Side-chain variation in a minibinder against a bacterial Hsp20/alpha crystallin family protein

The target, a bacterial Hsp20/alpha crystallin family protein, has the sequence: MGWHDSKIWGFLTDSEAFEFMIDLDYIFNWVQPKKNEIYFKFWVAPVTMVFENAYDVVFDLESRQGEIEVADLYMENERKTPNGRFSEYDFRFDCQEGKIKVSATGFKLYVRKPPILLDGQTIDYKERGGICFDREINNS

The starting minibinder, 79 residues long, has the sequence: NRRDARNQYLKLKFRITYRDGILRIDLFVETPNGASRIRIARPSDRALIVIFFFEDGDLVVIIRLPGRLIRRTFNRRPQ

The site consists mainly of two target strands, each paired with a binder strand through backbone hydrogen bonds. Binder Leu10, Leu12 and Phe14 pair with target Ser63, Leu61 and Phe59, while binder Leu48, Val50, Phe52 and Phe54 follow the target from Ser15 back to Trp9. The target loop from Arg64 to Ile68 borders the site.

Each candidate carries an edit to the template, the best binder so far, and is compared with it. All structures and outcomes described here are computed, and none has been checked by experiment.

The predicted effect of p.Phe14Leu on binding is negative. In the template, the binder's ring rests against target Val57 and Phe59. The leucine variant cannot be placed reliably on the target, so its contacts offer no explanation.

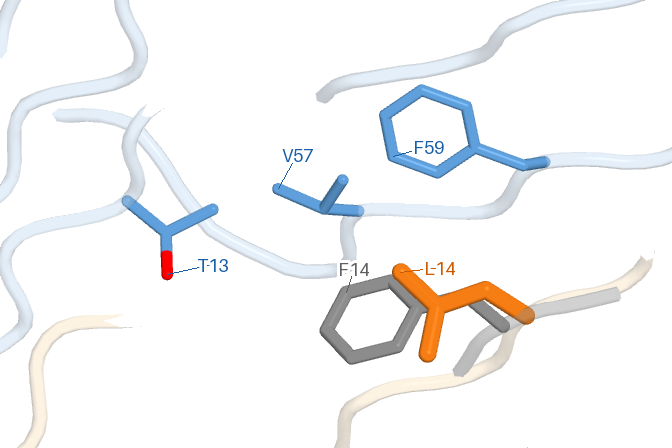
The p.Phe14Leu edit, with the old side chain in gray, the new one in orange and target Thr13, Val57 and Phe59 in blue. In every panel, a dashed line is a polar contact in that particular model; the text counts only contacts that most of the models share.

The edit p.Val50Leu is expected to weaken binding. Binder Val50 hydrogen-bonds to target Thr13 through its backbone, whereas the candidate has no dependable bound structure. Valine's greater preference for strands may matter, although this is only an inference.

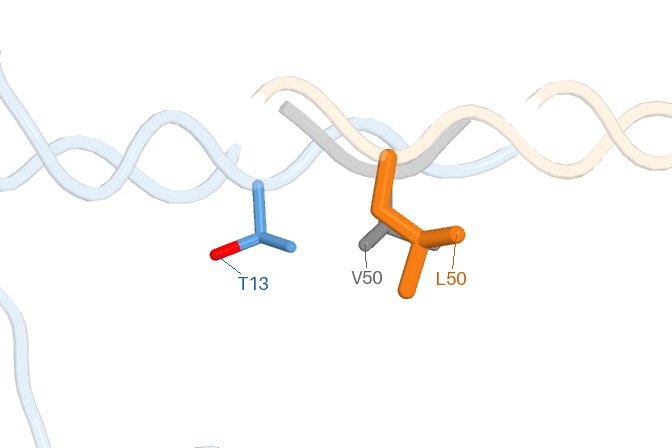
The p.Val50Leu edit beside target Thr13.

The p.Lys11Glu candidate is predicted to associate about as readily as the template. Either side chain only grazes target Leu61 and Glu62, which may be why charge reversal is tolerated. The binder shifts, losing the hydrogen bonds from its Tyr9 to target Glu62 and from its Arg76 to target Gly66, at no evident net cost.

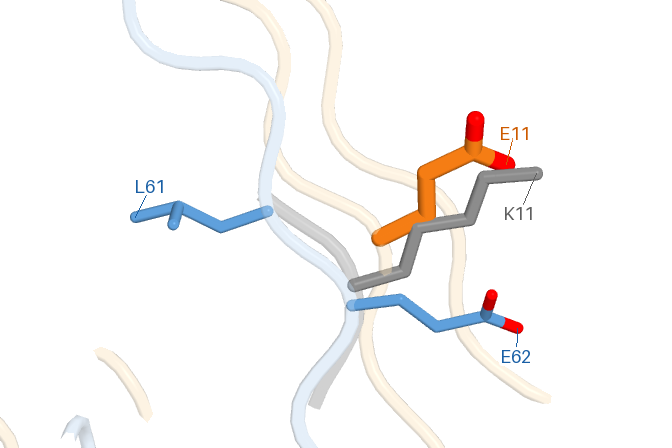
The p.Lys11Glu edit with target Leu61 and Glu62.

The computed effect of p.Ala5Leu is essentially neutral. Binder Ala5 lies in a loop, in marginal contact with target Arg64. The variant's placement is too uncertain to say what leucine touches, and the starting design remains the template.

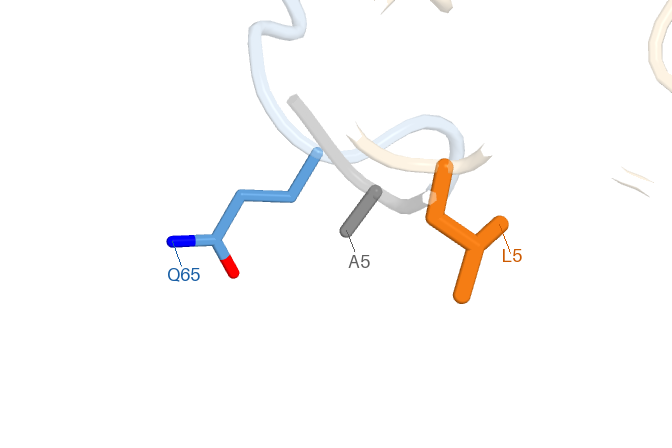
The p.Ala5Leu edit with target Gln65.

The edit p.Arg76Leu greatly strengthens predicted binding. In this binder loop, arginine lies against target Gly66 and hydrogen-bonds to its backbone, while leucine keeps the contact without the bond. A shorter, nonpolar side chain may cover the glycine at less cost in flexibility and desolvation. This candidate becomes the template.

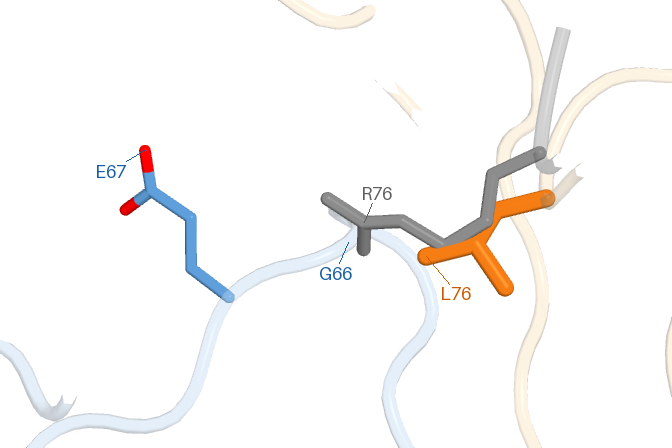
The p.Arg76Leu edit beside target Gly66 and Glu67.

With p.Phe14Tyr, the binder is expected to associate less readily than the new template. Tyrosine preserves the contacts with target Val57 and Phe59 and adds a hydrogen bond to target Thr13. That threonine, however, loses a bond to the backbone of binder Val50, suggesting that the added hydroxyl competes with an existing interaction.

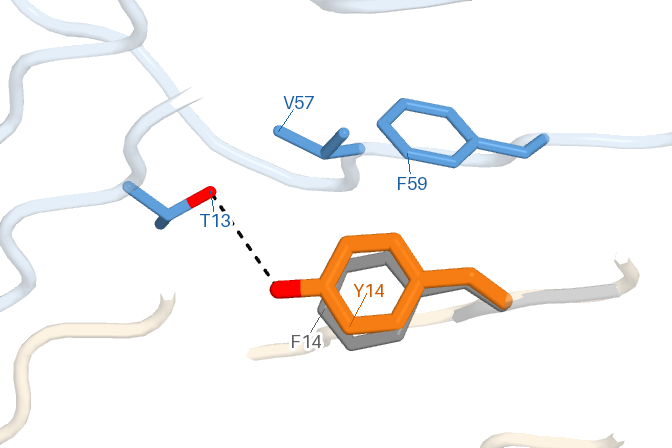
The p.Phe14Tyr edit among target Thr13, Val57 and Phe59.

The modelled effect of p.Leu12Phe is strongly negative. Both residues pair with target Leu61 and lie against it and target Phe59. Elsewhere, binder Lys13 gains contact with target Asp60, but the template's salt bridge between binder Arg19 and target Asp56 is lost. The larger ring may disturb how the whole strand sits.

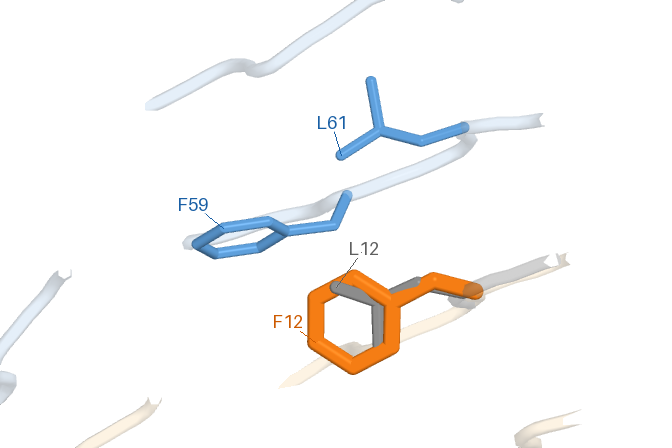
The p.Leu12Phe edit with target Phe59 and Leu61.

The edit p.Arg46Phe leaves predicted binding about unchanged. This loop position gives up a backbone hydrogen bond with target Glu16 and contact with target Phe18, bonding instead to target Ser15. Binder Tyr18 also reaches target Ser15 and Tyr55, and binder Ala47 meets target Glu16, so gains may offset losses.

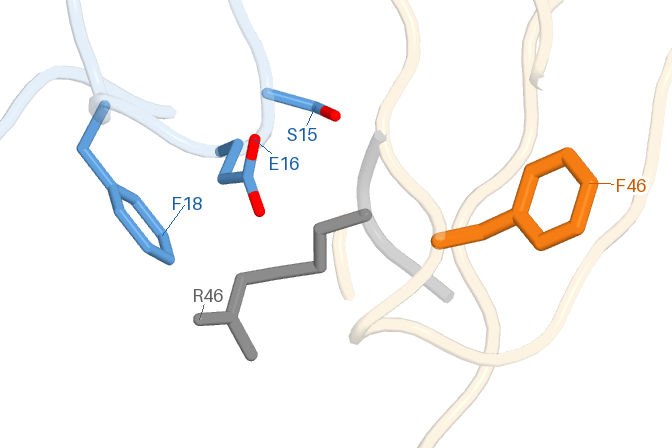
The p.Arg46Phe edit near target Ser15, Glu16 and Phe18.

The p.Tyr18Trp candidate is computed to associate less readily than the template. The binder's tyrosine only brushes target Asp56, whereas tryptophan settles against target Phe18. The neighbouring binder Arg19 loses its salt bridge to Asp56, which may outweigh the new aromatic contact.

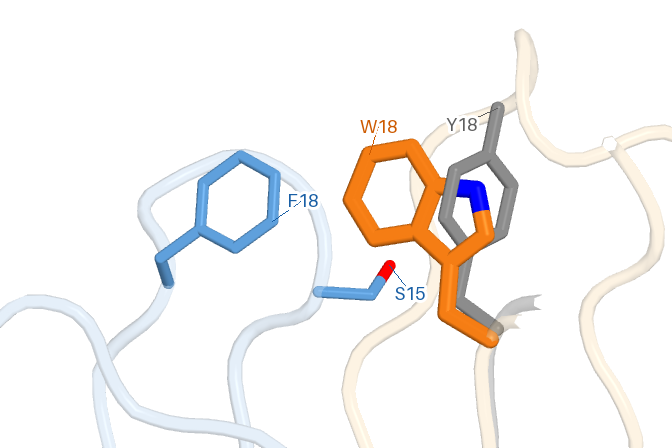
The p.Tyr18Trp edit with target Ser15 and Phe18.

For p.Lys13Met, the predicted effect is roughly neutral. Neither side chain makes much contact with target Phe59 or Asp60. The salt bridge from binder Arg19 disappears here too, so its loss does not always signal a poorer candidate.

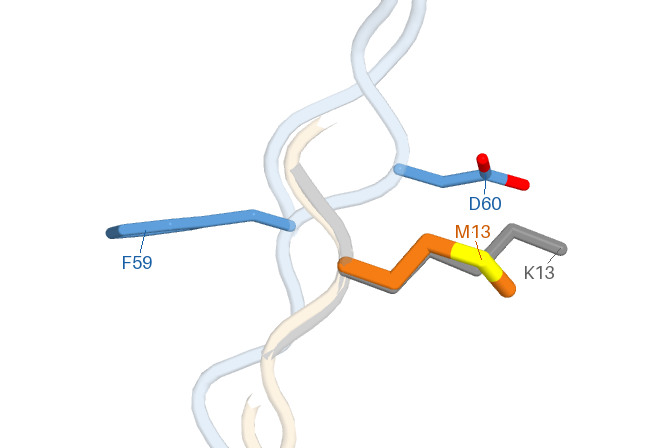
The p.Lys13Met edit beside target Phe59 and Asp60.

The edit p.Leu12Val weakens modelled binding. Valine retains the backbone pairing and the contact with target Phe59, but no longer nestles against target Leu61. As with phenylalanine, binder Lys13 gains target Asp60 and binder Arg19 loses its bridge. Leucine appears to offer the necessary reach without excess bulk.

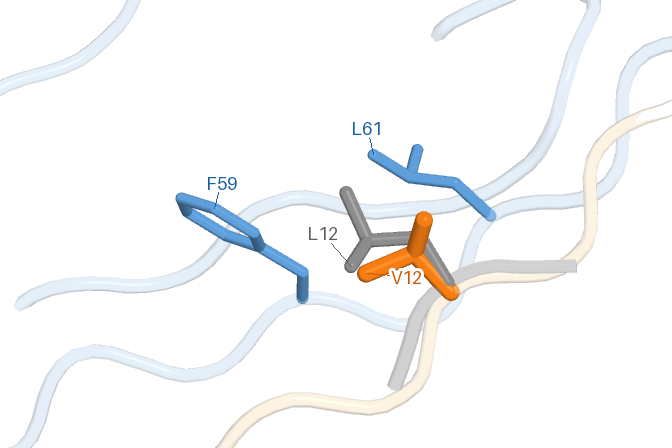
The p.Leu12Val edit with target Phe59 and Leu61.

A binder carrying p.Leu10Asn is predicted to associate far less readily than the template. Backbone pairing with target Ser63 gives way to a hydrogen bond to the backbone of target Arg64. Binder Gln8 loses contact with target Gln65 and Gly66, and binder Tyr9 loses its bond to target Glu62. The polar residue seems to unseat this end of the strand.

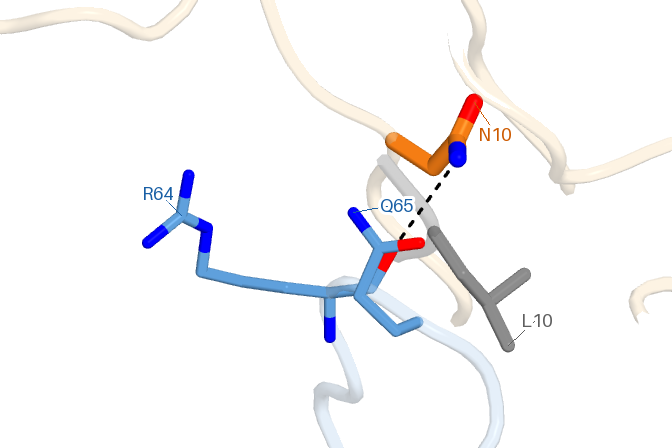
The p.Leu10Asn edit near target Arg64 and Gln65, with the old binder superimposed on the new pose.

The expected effect of p.Phe14Trp is strongly negative. Phenylalanine lies over target Val57 and Phe59, but no trustworthy arrangement emerges for tryptophan. The indole may be too large for the space, though no structure confirms this.

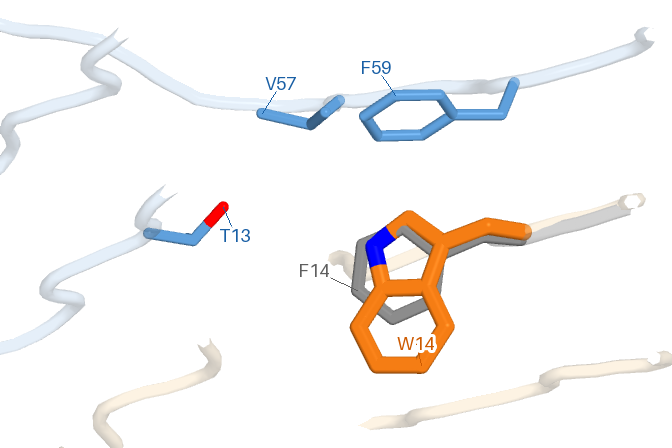
The p.Phe14Trp edit among target Thr13, Val57 and Phe59.

The edit p.Phe54Tyr greatly weakens computed binding. Backbone pairing with target Trp9 persists, but the ring leaves target Ile68, rests on Trp9 and hydrogen-bonds to the backbone of target Gly66. Binder Gln8 also loses contact with that glycine. Satisfying the hydroxyl may draw the ring into a less favorable position.

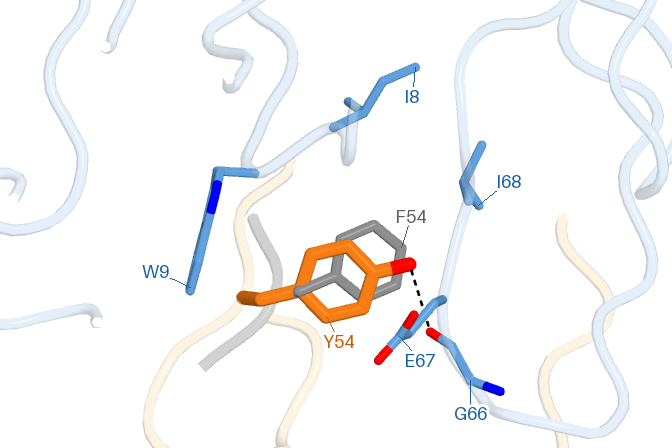
The p.Phe54Tyr edit with target Trp9, Gly66 and Ile68.

The p.Phe14Val candidate is modelled as associating about as readily as the template. Valine keeps target Phe59 but loses target Val57, while target Thr13 gains contact with binder Ile16 and loses a bond to binder Val50. A ring is therefore dispensable. Valine's strand preference might explain why it fares better than leucine, although leucine was assessed on the earlier template.

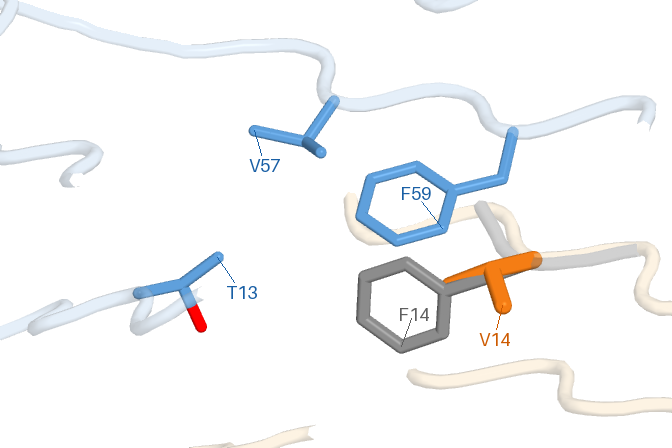
The p.Phe14Val edit among target Thr13, Val57 and Phe59.

The predicted effect of p.Arg19Asn is strongly negative. Arginine forms a salt bridge with target Asp56, whereas the short, neutral asparagine makes no lasting target contact. The lost charge pair probably contributes, but the neutral result for p.Lys13Met suggests that it is not the whole explanation.

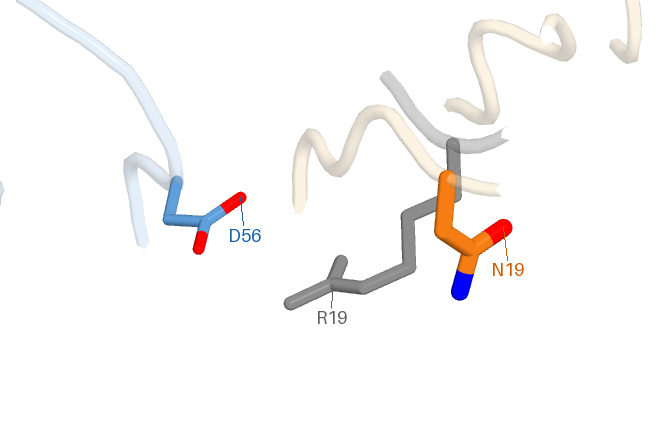
The p.Arg19Asn edit with target Asp56.

The edit p.Phe54Ile is expected to weaken binding. Like phenylalanine, isoleucine pairs with target Trp9 and touches target Ile68. Binder Lys13 and Glu55 gain contact with target Asp60 and Tyr125, respectively, while binder Leu23 leaves target Ser15. These exchanges do not clearly explain the decline.

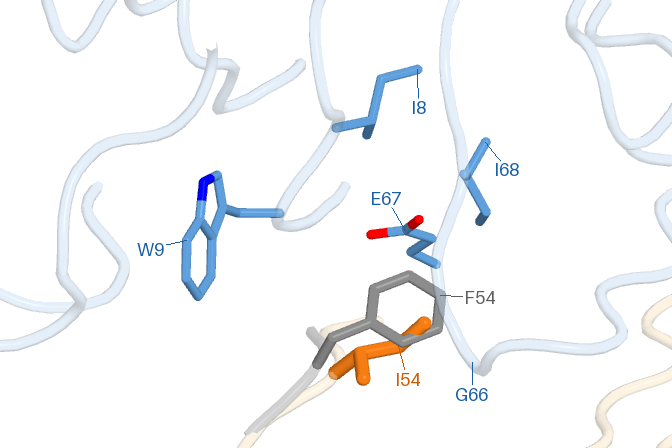
The p.Phe54Ile edit with target Trp9, Gly66 and Ile68.

The p.Phe54Asn candidate is predicted to associate more readily than the template. Asparagine leaves target Trp9 and Ile68 and only skims target Tyr125. Binder Lys13 and Ile16 gain contact with target Asp60 and Thr13, and target Ser15 bonds to the backbone of binder Asp45 while losing binder Leu23 and Leu48. Since asparagine itself touches so little, the benefit probably comes from rearrangement around it. The edit is retained.

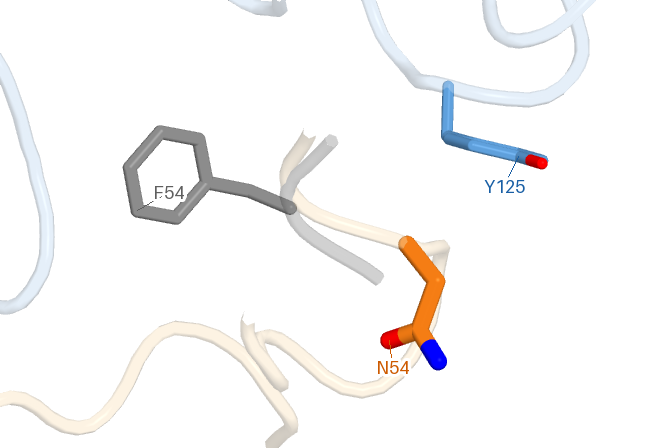
The p.Phe54Asn edit near target Tyr125, with the old binder superimposed on the new pose.

The best design of the series is p.Phe54Asn/p.Arg76Leu, which ranks far above the starting design and has a confidently predicted interface. Its sequence is: NRRDARNQYLKLKFRITYRDGILRIDLFVETPNGASRIRIARPSDRALIVIFFNEDGDLVVIIRLPGRLIRRTFNLRPQ

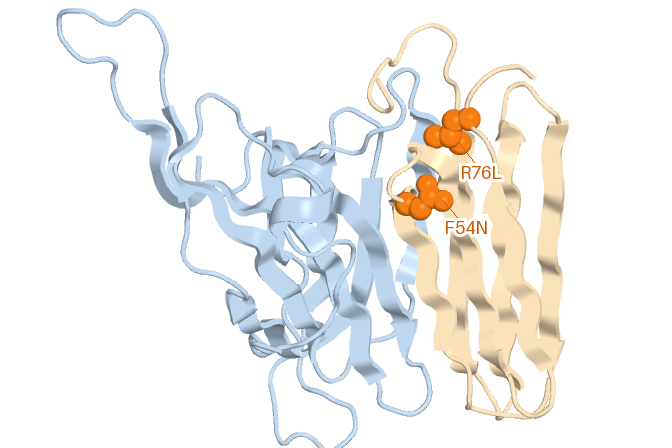
The whole complex, with the target in pale blue, the binder in pale orange and the p.Phe54Asn/p.Arg76Leu side chains as orange spheres.

Relative to the start, one binder strand has slipped by a residue. Binder Ile49, Ile51 and Phe53 now pair with target Thr13, Phe11 and Trp9, replacing binder positions 50, 52 and 54. Binder Phe53 takes over the contact with target Ile68, and binder Glu55 forms a salt bridge with target Lys126. A small polar residue at position 54 may encourage this register.

Overall, the predictions favor a binder that pairs with both target strands and covers their nonpolar side chains. Along target Asp56 to Ser63, they favor leucine at binder positions 10 and 12, phenylalanine or valine at 14, tyrosine over tryptophan at 18, and arginine at 19. Along the other strand, they favor a hydrophobic run from binder Ile49 to Phe53, with valine at 50, followed by asparagine at 54. Leucine is much preferred to arginine at binder position 76, against target Gly66, while positions 5, 11, 13 and 46 tolerate the one edit tried at each. The predictions argue against asparagine at binder positions 10 or 19, a bulkier or shorter residue at 12, leucine at 14 or 50, tryptophan at 14 and isoleucine at 54. They also disfavor tyrosine at 14 or 54, even though it adds a hydrogen bond to the target at each.